Scientist: We have a carboxymuconolactone decarboxylase-like domain-containing protein from Actinomycetes and an 84-residue minibinder.

Target: MTGTHRLLEGNIMTGVNLSKQHPSVYKSLMKLDADVKAALETAGVDPLLVELVKIRVSQLNGCAFCLRMHTRDAVAKGETTDRLAVVAAWWEAQYFSDQERAALALAEQVTALAVPERRTWDDGSLTDEQVSAISWLATVMNAWNRVAVTSHYPVAP

Starting binder: MTERERRIAEIREMYEEMFALLAEAKEEEDEEATEAAEDIAFDLKDIVRFNGGGGGIENASDEELAEAVEDFRQRLDEFLARYQ

Co-folded model of the target and the binder:
Amino acid sequence: MTGTHRLLEGNIMTGVNLSKQHPSVYKSLMKLDADVKAALETAGVDPLLVELVKIRVSQLNGCAFCLRMHTRDAVAKGETTDRLAVVAAWWEAQYFSDQERAALALAEQVTALAVPERRTWDDGSLTDEQVSAISWLATVMNAWNRVAVTSHYPVAP
Amino acid sequence: MTERERRIAEIREMYEEMFALLAEAKEEEDEEATEAAEDIAFDLKDIVRFNGGGGGIENASDEELAEAVEDFRQRLDEFLARYQ
Repeated sequence: MTGTHRLLEGNIMTGVNLSKQHPSVYKSLMKLDADVKAALETAGVDPLLVELVKIRVSQLNGCAFCLRMHTRDAVAKGETTDRLAVVAAWWEAQYFSDQERAALALAEQVTALAVPERRTWDDGSLTDEQVSAISWLATVMNAWNRVAVTSHYPVAP
Repeated sequence: MTERERRIAEIREMYEEMFALLAEAKEEEDEEATEAAEDIAFDLKDIVRFNGGGGGIENASDEELAEAVEDFRQRLDEFLARYQ
């Protein structure tokens, strides 16, 4: 008798929603998110590039809630189905600019906390301000993914 | 327009108004007003976009919408009385 996977799943599914249990902590994350958005705008980072990073980080962390949200945001900003279809394998496609490729590589490195043998994002296409703003974006997006996944945010049709 | 639709529209209007007030407070460099505006604005953003993981305002229950309208009306009125 394992306490059944249904009972464990029920406890996990009825477990703690981080945003509802600690709303002040959740609101602090929203404040940080707003500050990062401002930094990206000041650094001149393209809004579509921002959405690509959010989508890629959400793919890596398996966050369906965030993935759907940022896919919808990207489409609303003019993103195409071709680019969305291949962003998970961006290095194999010719749909992404040098800046987008650098940003995606940086986001993957931030998410994995691994330093590849060669730093592919460091090709000079991004300024230091942009590298910092995009790194903060990936960091905050990782936090959002963890909040949503740990809280088991529903993703209903 | 149904009661549900009216409530959603009202919350969206308060969201827009509150973010405009927040931008004004930041432009004036009024730290106290900025903090007070952020408190309200981020709660409005939550119900509109996330609803604590419930999928945003279109997925909020009629009860949640009714409570939100009452709560945000009061908080916005109090903000305006104090900072405007």

How do they sit together?

Colleague: The binder's second helix lies across a mostly helical site, meeting the target's Lys27 and Lys31 with acidic side chains and its Met30, Phe65 and Met69 with hydrophobic ones. The following loop reaches the target's Asn17 and Ser19. All structures and mutation effects here are inferred from computed predictions, not measured.

Scientist: The first trial is F50K. The binder's Phe50 rests against the target's Phe65 and Met69. Could lysine boost binding?

Colleague: No, predicted binding falls sharply, and no reliable pose emerges. A charge probably suits that hydrophobic patch poorly.

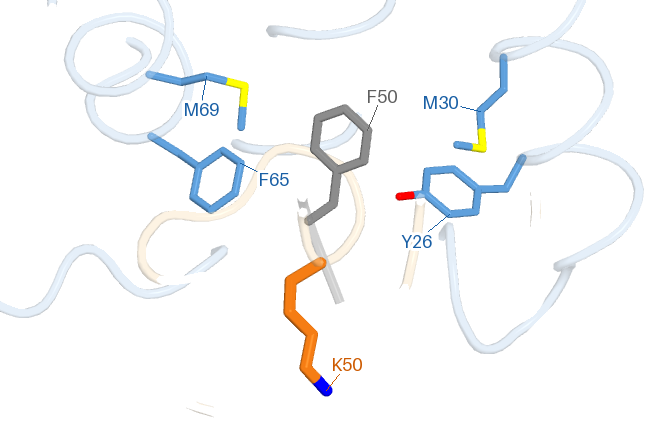
F50K overlaid on the earlier pose near the target's Phe65 and Met69, with the old side chain gray, the new orange and target residues blue. Only one of the repeated predictions is pictured each time, with dashes for its possible hydrogen bonds; the text goes by what most predictions agree on, which may be fewer bonds.

Scientist: Phe42, on the same helix, touches the target's Lys27, Met30, Lys31 and Ala34. Tighter or looser after F42L?

Colleague: Tighter, by prediction, so it carries forward. Leucine packs against Met30 and Lys31. It touches fewer residues, but may fit between them more comfortably than the ring.

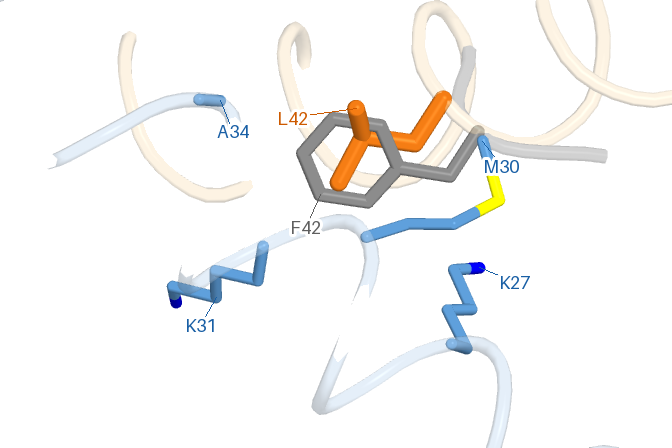
F42L beside the target's Lys27, Met30, Lys31 and Ala34.

Scientist: Asp46 hydrogen-bonds to the target's Tyr26 and leans on it and Met30. Would D46I bind weaker or stronger than the best design so far?

Colleague: Much weaker, the prediction says. Isoleucine keeps both packing partners but cannot make the hydrogen bond, suggesting this spot needs a polar group.

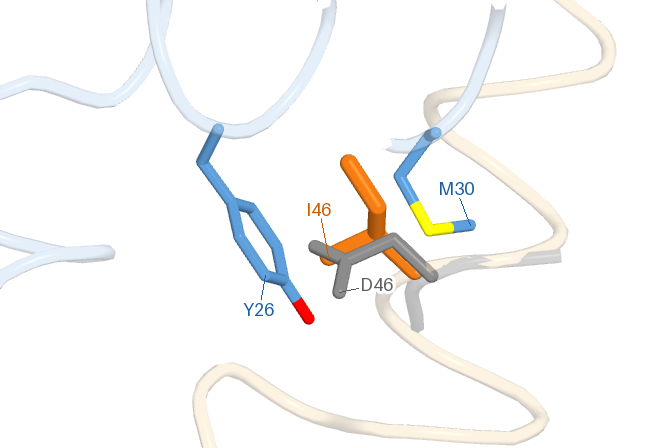
D46I with the target's Tyr26 and Met30.

Scientist: Asp39 makes a salt bridge and a backbone hydrogen bond with the target's Lys27. Does D39Y damage the interface?

Colleague: Yes, predicted binding suffers. Tyrosine finds no lasting partner, and losing the charge pair is the likely cost.

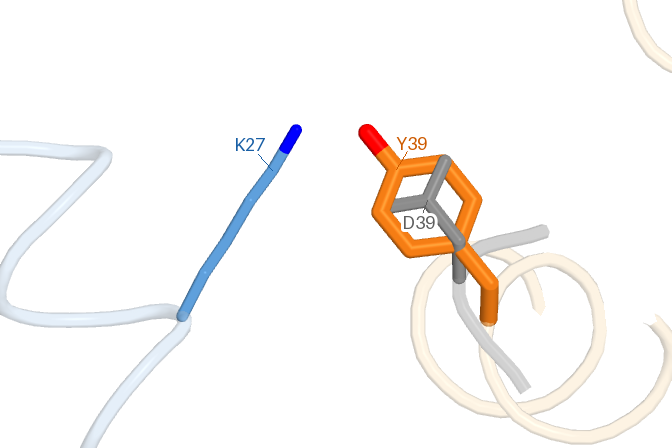
D39Y near the target's Lys27.

Scientist: Arg49 forms a salt bridge with the target's Asp73, and loop residue Gly52 bonds through its backbone to the target's Asn17 and Ser19. Would you anticipate poorer binding with R49F and G52I?

Colleague: Yes, far poorer binding is anticipated, without a dependable pose. Phenylalanine cannot pair with Asp73, and branched isoleucine may strain the loop; either could be responsible.

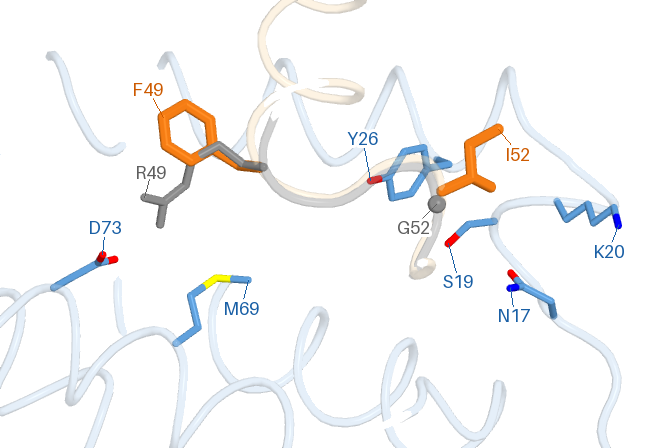
R49F and G52I with the target's Asn17, Ser19 and Asp73.

Scientist: Would R49M with F50M change binding? They replace that Asp73 bridge and a ring now touching the target's Met30 and Met69.

Colleague: Yes, it is predicted to weaken. Met49 only grazes Met69, while Met50 settles against the target's Phe65 and Trp144. Flexible hydrophobic chains seem poor substitutes for the charge and ring together.

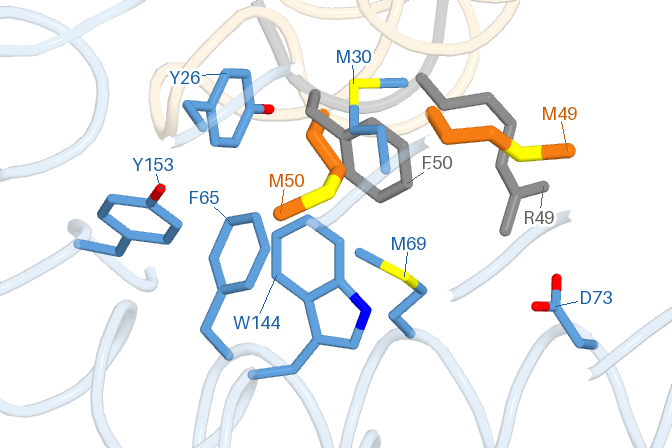
R49M and F50M near the target's Phe65, Met69, Asp73 and Trp144.

Scientist: Could D39S with D46E improve binding? Those aspartates hold the target's Lys27 and Tyr26, respectively.

Colleague: No, computed binding drops. Ser39 hydrogen-bonds to Lys27 without a salt bridge, and Glu46 keeps aspartate's contacts. The binder's Phe50 loses Met30 and its Gly52 loses the Ser19 bond, so the lost charge or a shift from the longer glutamate could be to blame.

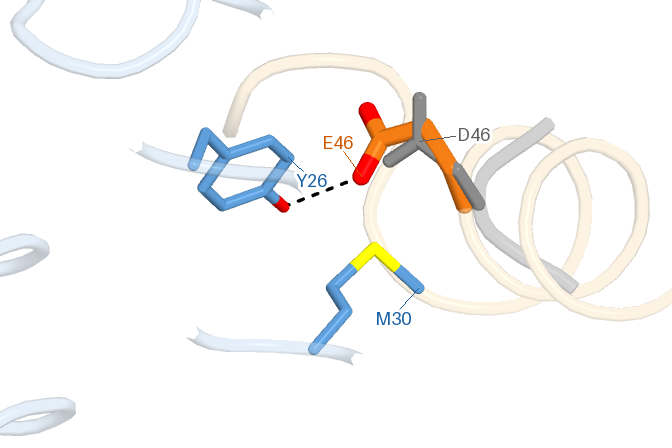
D46E beside the target's Tyr26 and Met30.

Scientist: On the binder, Glu35 has no consistent target contact and Asn51 just brushes the target's Lys20. Tighter or looser after E35R and N51G?

Colleague: Far looser in the prediction, with the pose uncertain. The old contacts don't explain it. Arginine might be repelled by this lysine-rich face, or glycine might loosen the loop.

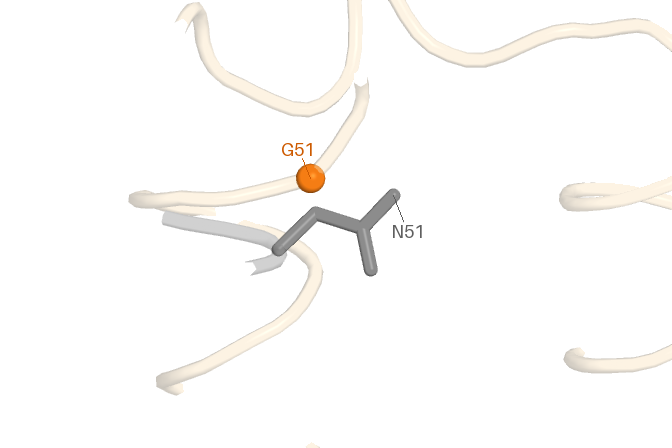
N51G, with no target residue close enough to draw.

Scientist: Lys45 lies against the target's Met30, and Gly53 skims its Ser19, Phe65, Tyr153 and Pro154. Weaker or stronger with K45N and G53A?

Colleague: Weaker, as modelled. Ala53 packs against Tyr153, but Asn45 and the binder's Phe50 both lose Met30. Uncovering that methionine may outweigh the gain.

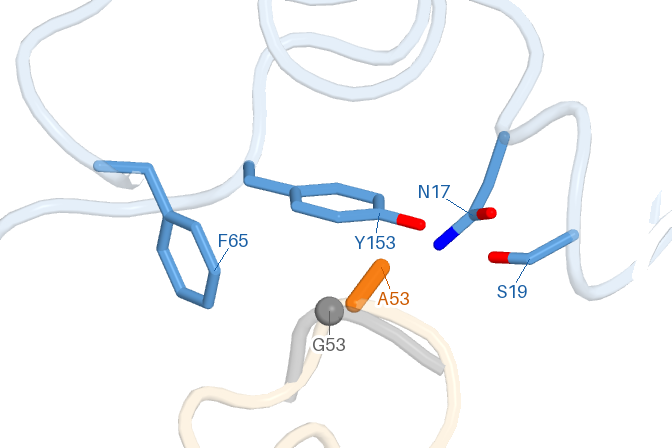
G53A among the target's Asn17, Ser19, Phe65 and Tyr153.

Scientist: Does R49H with G53Q harm the interface, replacing the Asp73 bridge and that same lightly touching glycine?

Colleague: Yes, predicted binding suffers badly. Gln53 meets the target's Tyr26, Phe65 and Tyr153, but His49 holds nothing steadily. Histidine is probably too short and too weakly charged for Asp73, and glutamine may crowd the loop.

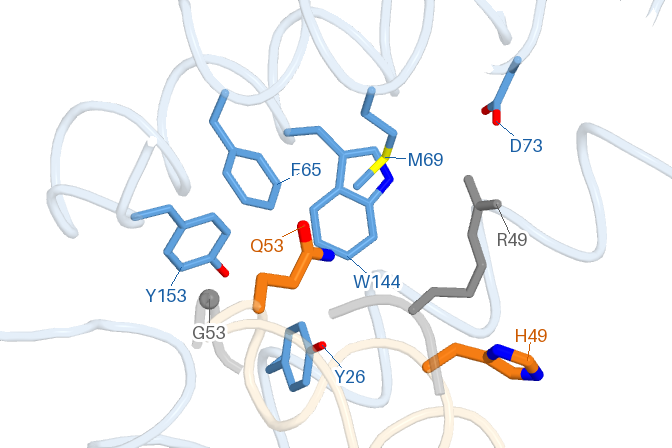
R49H and G53Q near the target's Tyr26, Phe65, Asp73 and Tyr153.

Scientist: Gly52 has its backbone bonds to the target's Asn17 and Ser19, while Gly54 has no stable partner. Should we expect poorer binding from G52H with G54E?

Colleague: No, better binding is expected, and both carry forward. His52 keeps those bonds and packs against the target's Ser19, Lys20 and Tyr26. Glu54 lies along Lys20 and forms a salt bridge with it. Either addition, or both, could account for the gain.

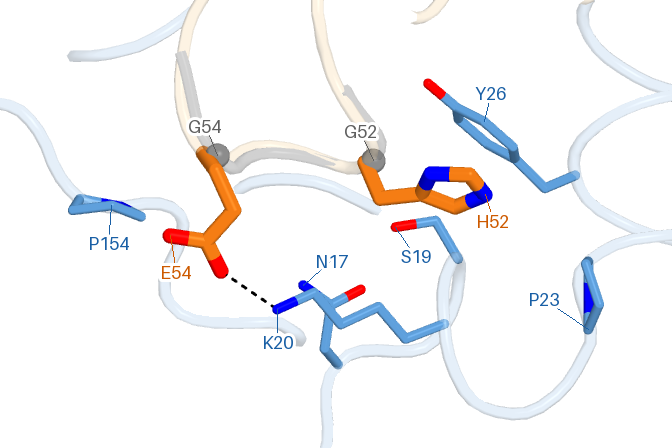
G52H and G54E with the target's Asn17, Ser19, Lys20 and Tyr26.

Scientist: Phe50 now touches the target's Met30, Phe65 and Met69, and Gly53 skims its Phe65, Tyr153 and Pro154. Would F50M with G53M bind any differently?

Colleague: Yes, more weakly by prediction. Met50 reaches only the target's Trp144, and Met53 finds no firm contact. The binder's His52 and Glu54 lose some contacts too, suggesting the loop is displaced.

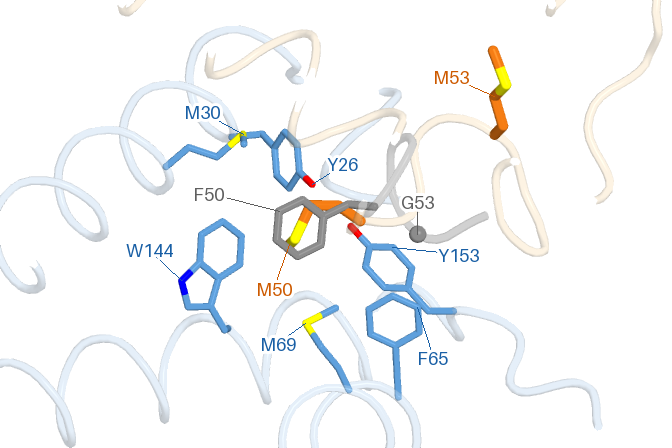
F50M and G53M near the target's Met30, Phe65, Met69 and Trp144.

Scientist: Asp43 and Glu54 form salt bridges with the target's Lys27 and Lys20, respectively. Could D43N with E54Q strengthen binding?

Colleague: No, modelled binding falls steeply. Both amides make only glancing contacts, and the binder's Asp39 loses its backbone bond to Lys27. The shapes hardly change, which points to charge, though the two effects aren't separated.

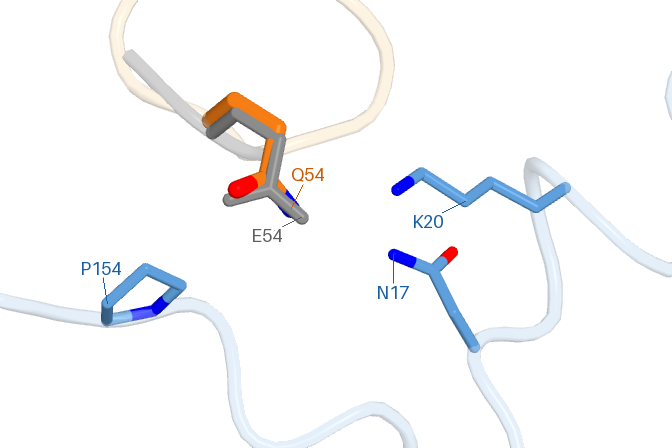
E54Q with the target's Asn17, Lys20 and Pro154.

Scientist: Leu42 contacts the target's Met30 and Lys31, and Phe50 covers its Met30, Phe65 and Met69. Tighter or looser after L42V and F50G?

Colleague: Predicted far looser, with no trustworthy pose. Both remove hydrophobic bulk, and both new residues are less suited to a helix, so packing and shape may suffer together.

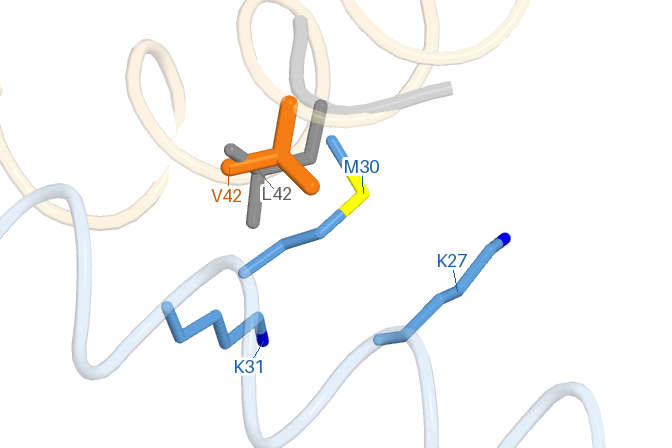
L42V beside the target's Lys27, Met30 and Lys31.

Scientist: Glu17, on the binder's first helix, has no regular contact with the target. Weaker or stronger with E17R?

Colleague: Roughly equal in the prediction, and it isn't kept. Arginine makes no regular contact either, so charge here seems to matter little.

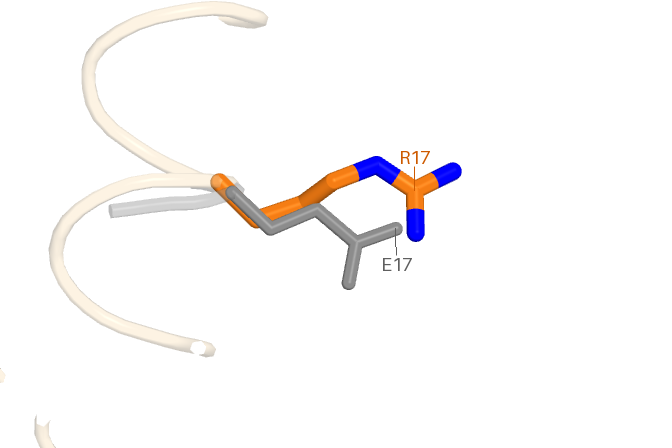
E17R, with no target residue within drawing range.

Scientist: Does R49F with G53R hurt the interface? Arg49 still pairs with the target's Asp73, and Gly53 brushes its Phe65, Tyr153 and Pro154.

Colleague: Yes, computed binding suffers greatly, and the pose is unresolved. Again the bridging charge is gone, and arginine may be too bulky at 53.

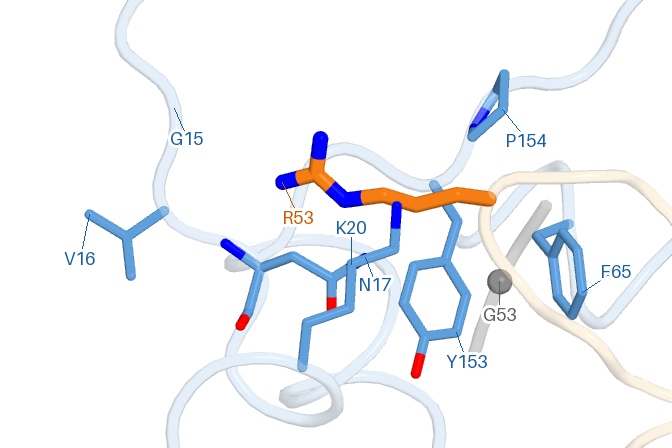
G53R overlaid on the earlier pose near the target's Lys20, Phe65, Tyr153 and Pro154.

Scientist: Neither Ile57 nor Asn59, further along the binder's loop, steadily touches the target. Would you anticipate poorer binding with I57L and N59Y?

Colleague: No, the prediction improves, and both are kept. Tyr59 hydrogen-bonds to the target's Arg68 and the backbone of its Ala156, also packing against that alanine. The binder's Arg49 gains contact with Met69. Tyrosine's reach plausibly extends the interface, though Leu57, still without a partner, could help shape the loop.

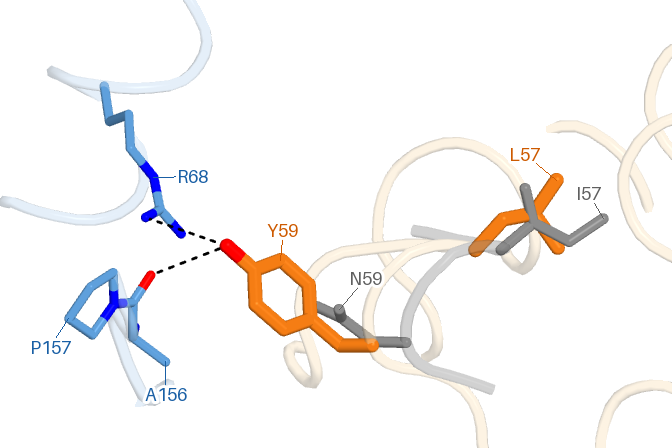
I57L and N59Y with the target's Arg68, Ala156 and Pro157.

Scientist: Glu38 and Glu54 pack against and form salt bridges with the target's Lys31 and Lys20, respectively. Would E38D with E54N change binding?

Colleague: Yes, predicted binding weakens. Asp38 still touches Lys31 but loses the bridge, and Asn54 only grazes Lys20 and Pro154. Reach probably matters alongside charge.

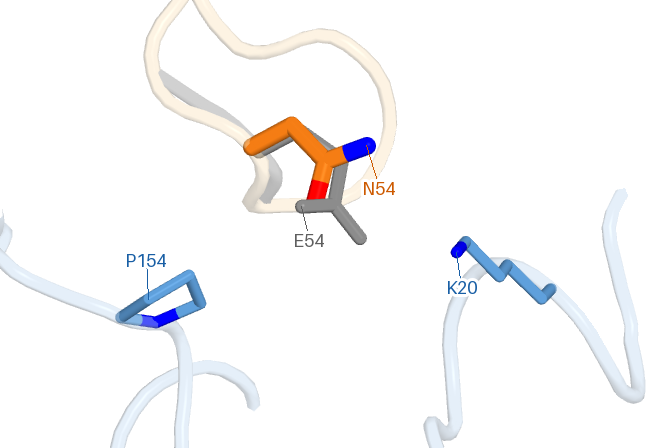
E54N near the target's Lys20 and Pro154.

Scientist: Which design is best overall?

Colleague: The one carrying F42L, G52H, G54E, I57L and N59Y. Its predicted binding is far better than the starting design's, with a confidently modelled interface.

Final binder: MTERERRIAEIREMYEEMFALLAEAKEEEDEEATEAAEDIALDLKDIVRFNHGEGGLEYASDEELAEAVEDFRQRLDEFLARYQ

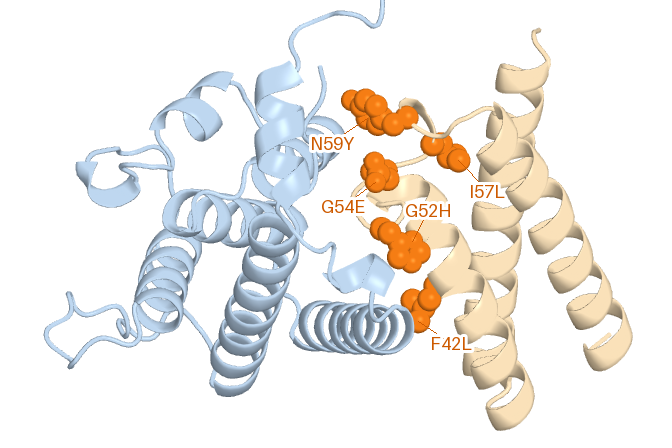
The final complex, with the target pale blue, the binder pale orange and the changed side chains as orange spheres.

Scientist: So what does this target want?

Colleague: The predictions favor acids facing its lysines: the binder's Glu38 for Lys31, Asp39 and Asp43 for Lys27, and Glu54 for Lys20. They favor binder Leu42, Lys45 and Phe50 around the target's Met30, with the ring also covering Phe65 and Met69. Binder Asp46 supplies a hydrogen bond to the target's Tyr26, and Arg49 a long positive side chain for its Asp73. In the binder's loop, His52 and Tyr59 suit the site's edges by combining rings with hydrogen bonds.

They disfavor neutralizing or shortening the salt-bridging side chains, a purely hydrophobic residue at 46, and a charge at 50. Every variant replacing the binder's Arg49 or Gly53 also fared worse, although those mutations always came paired with another.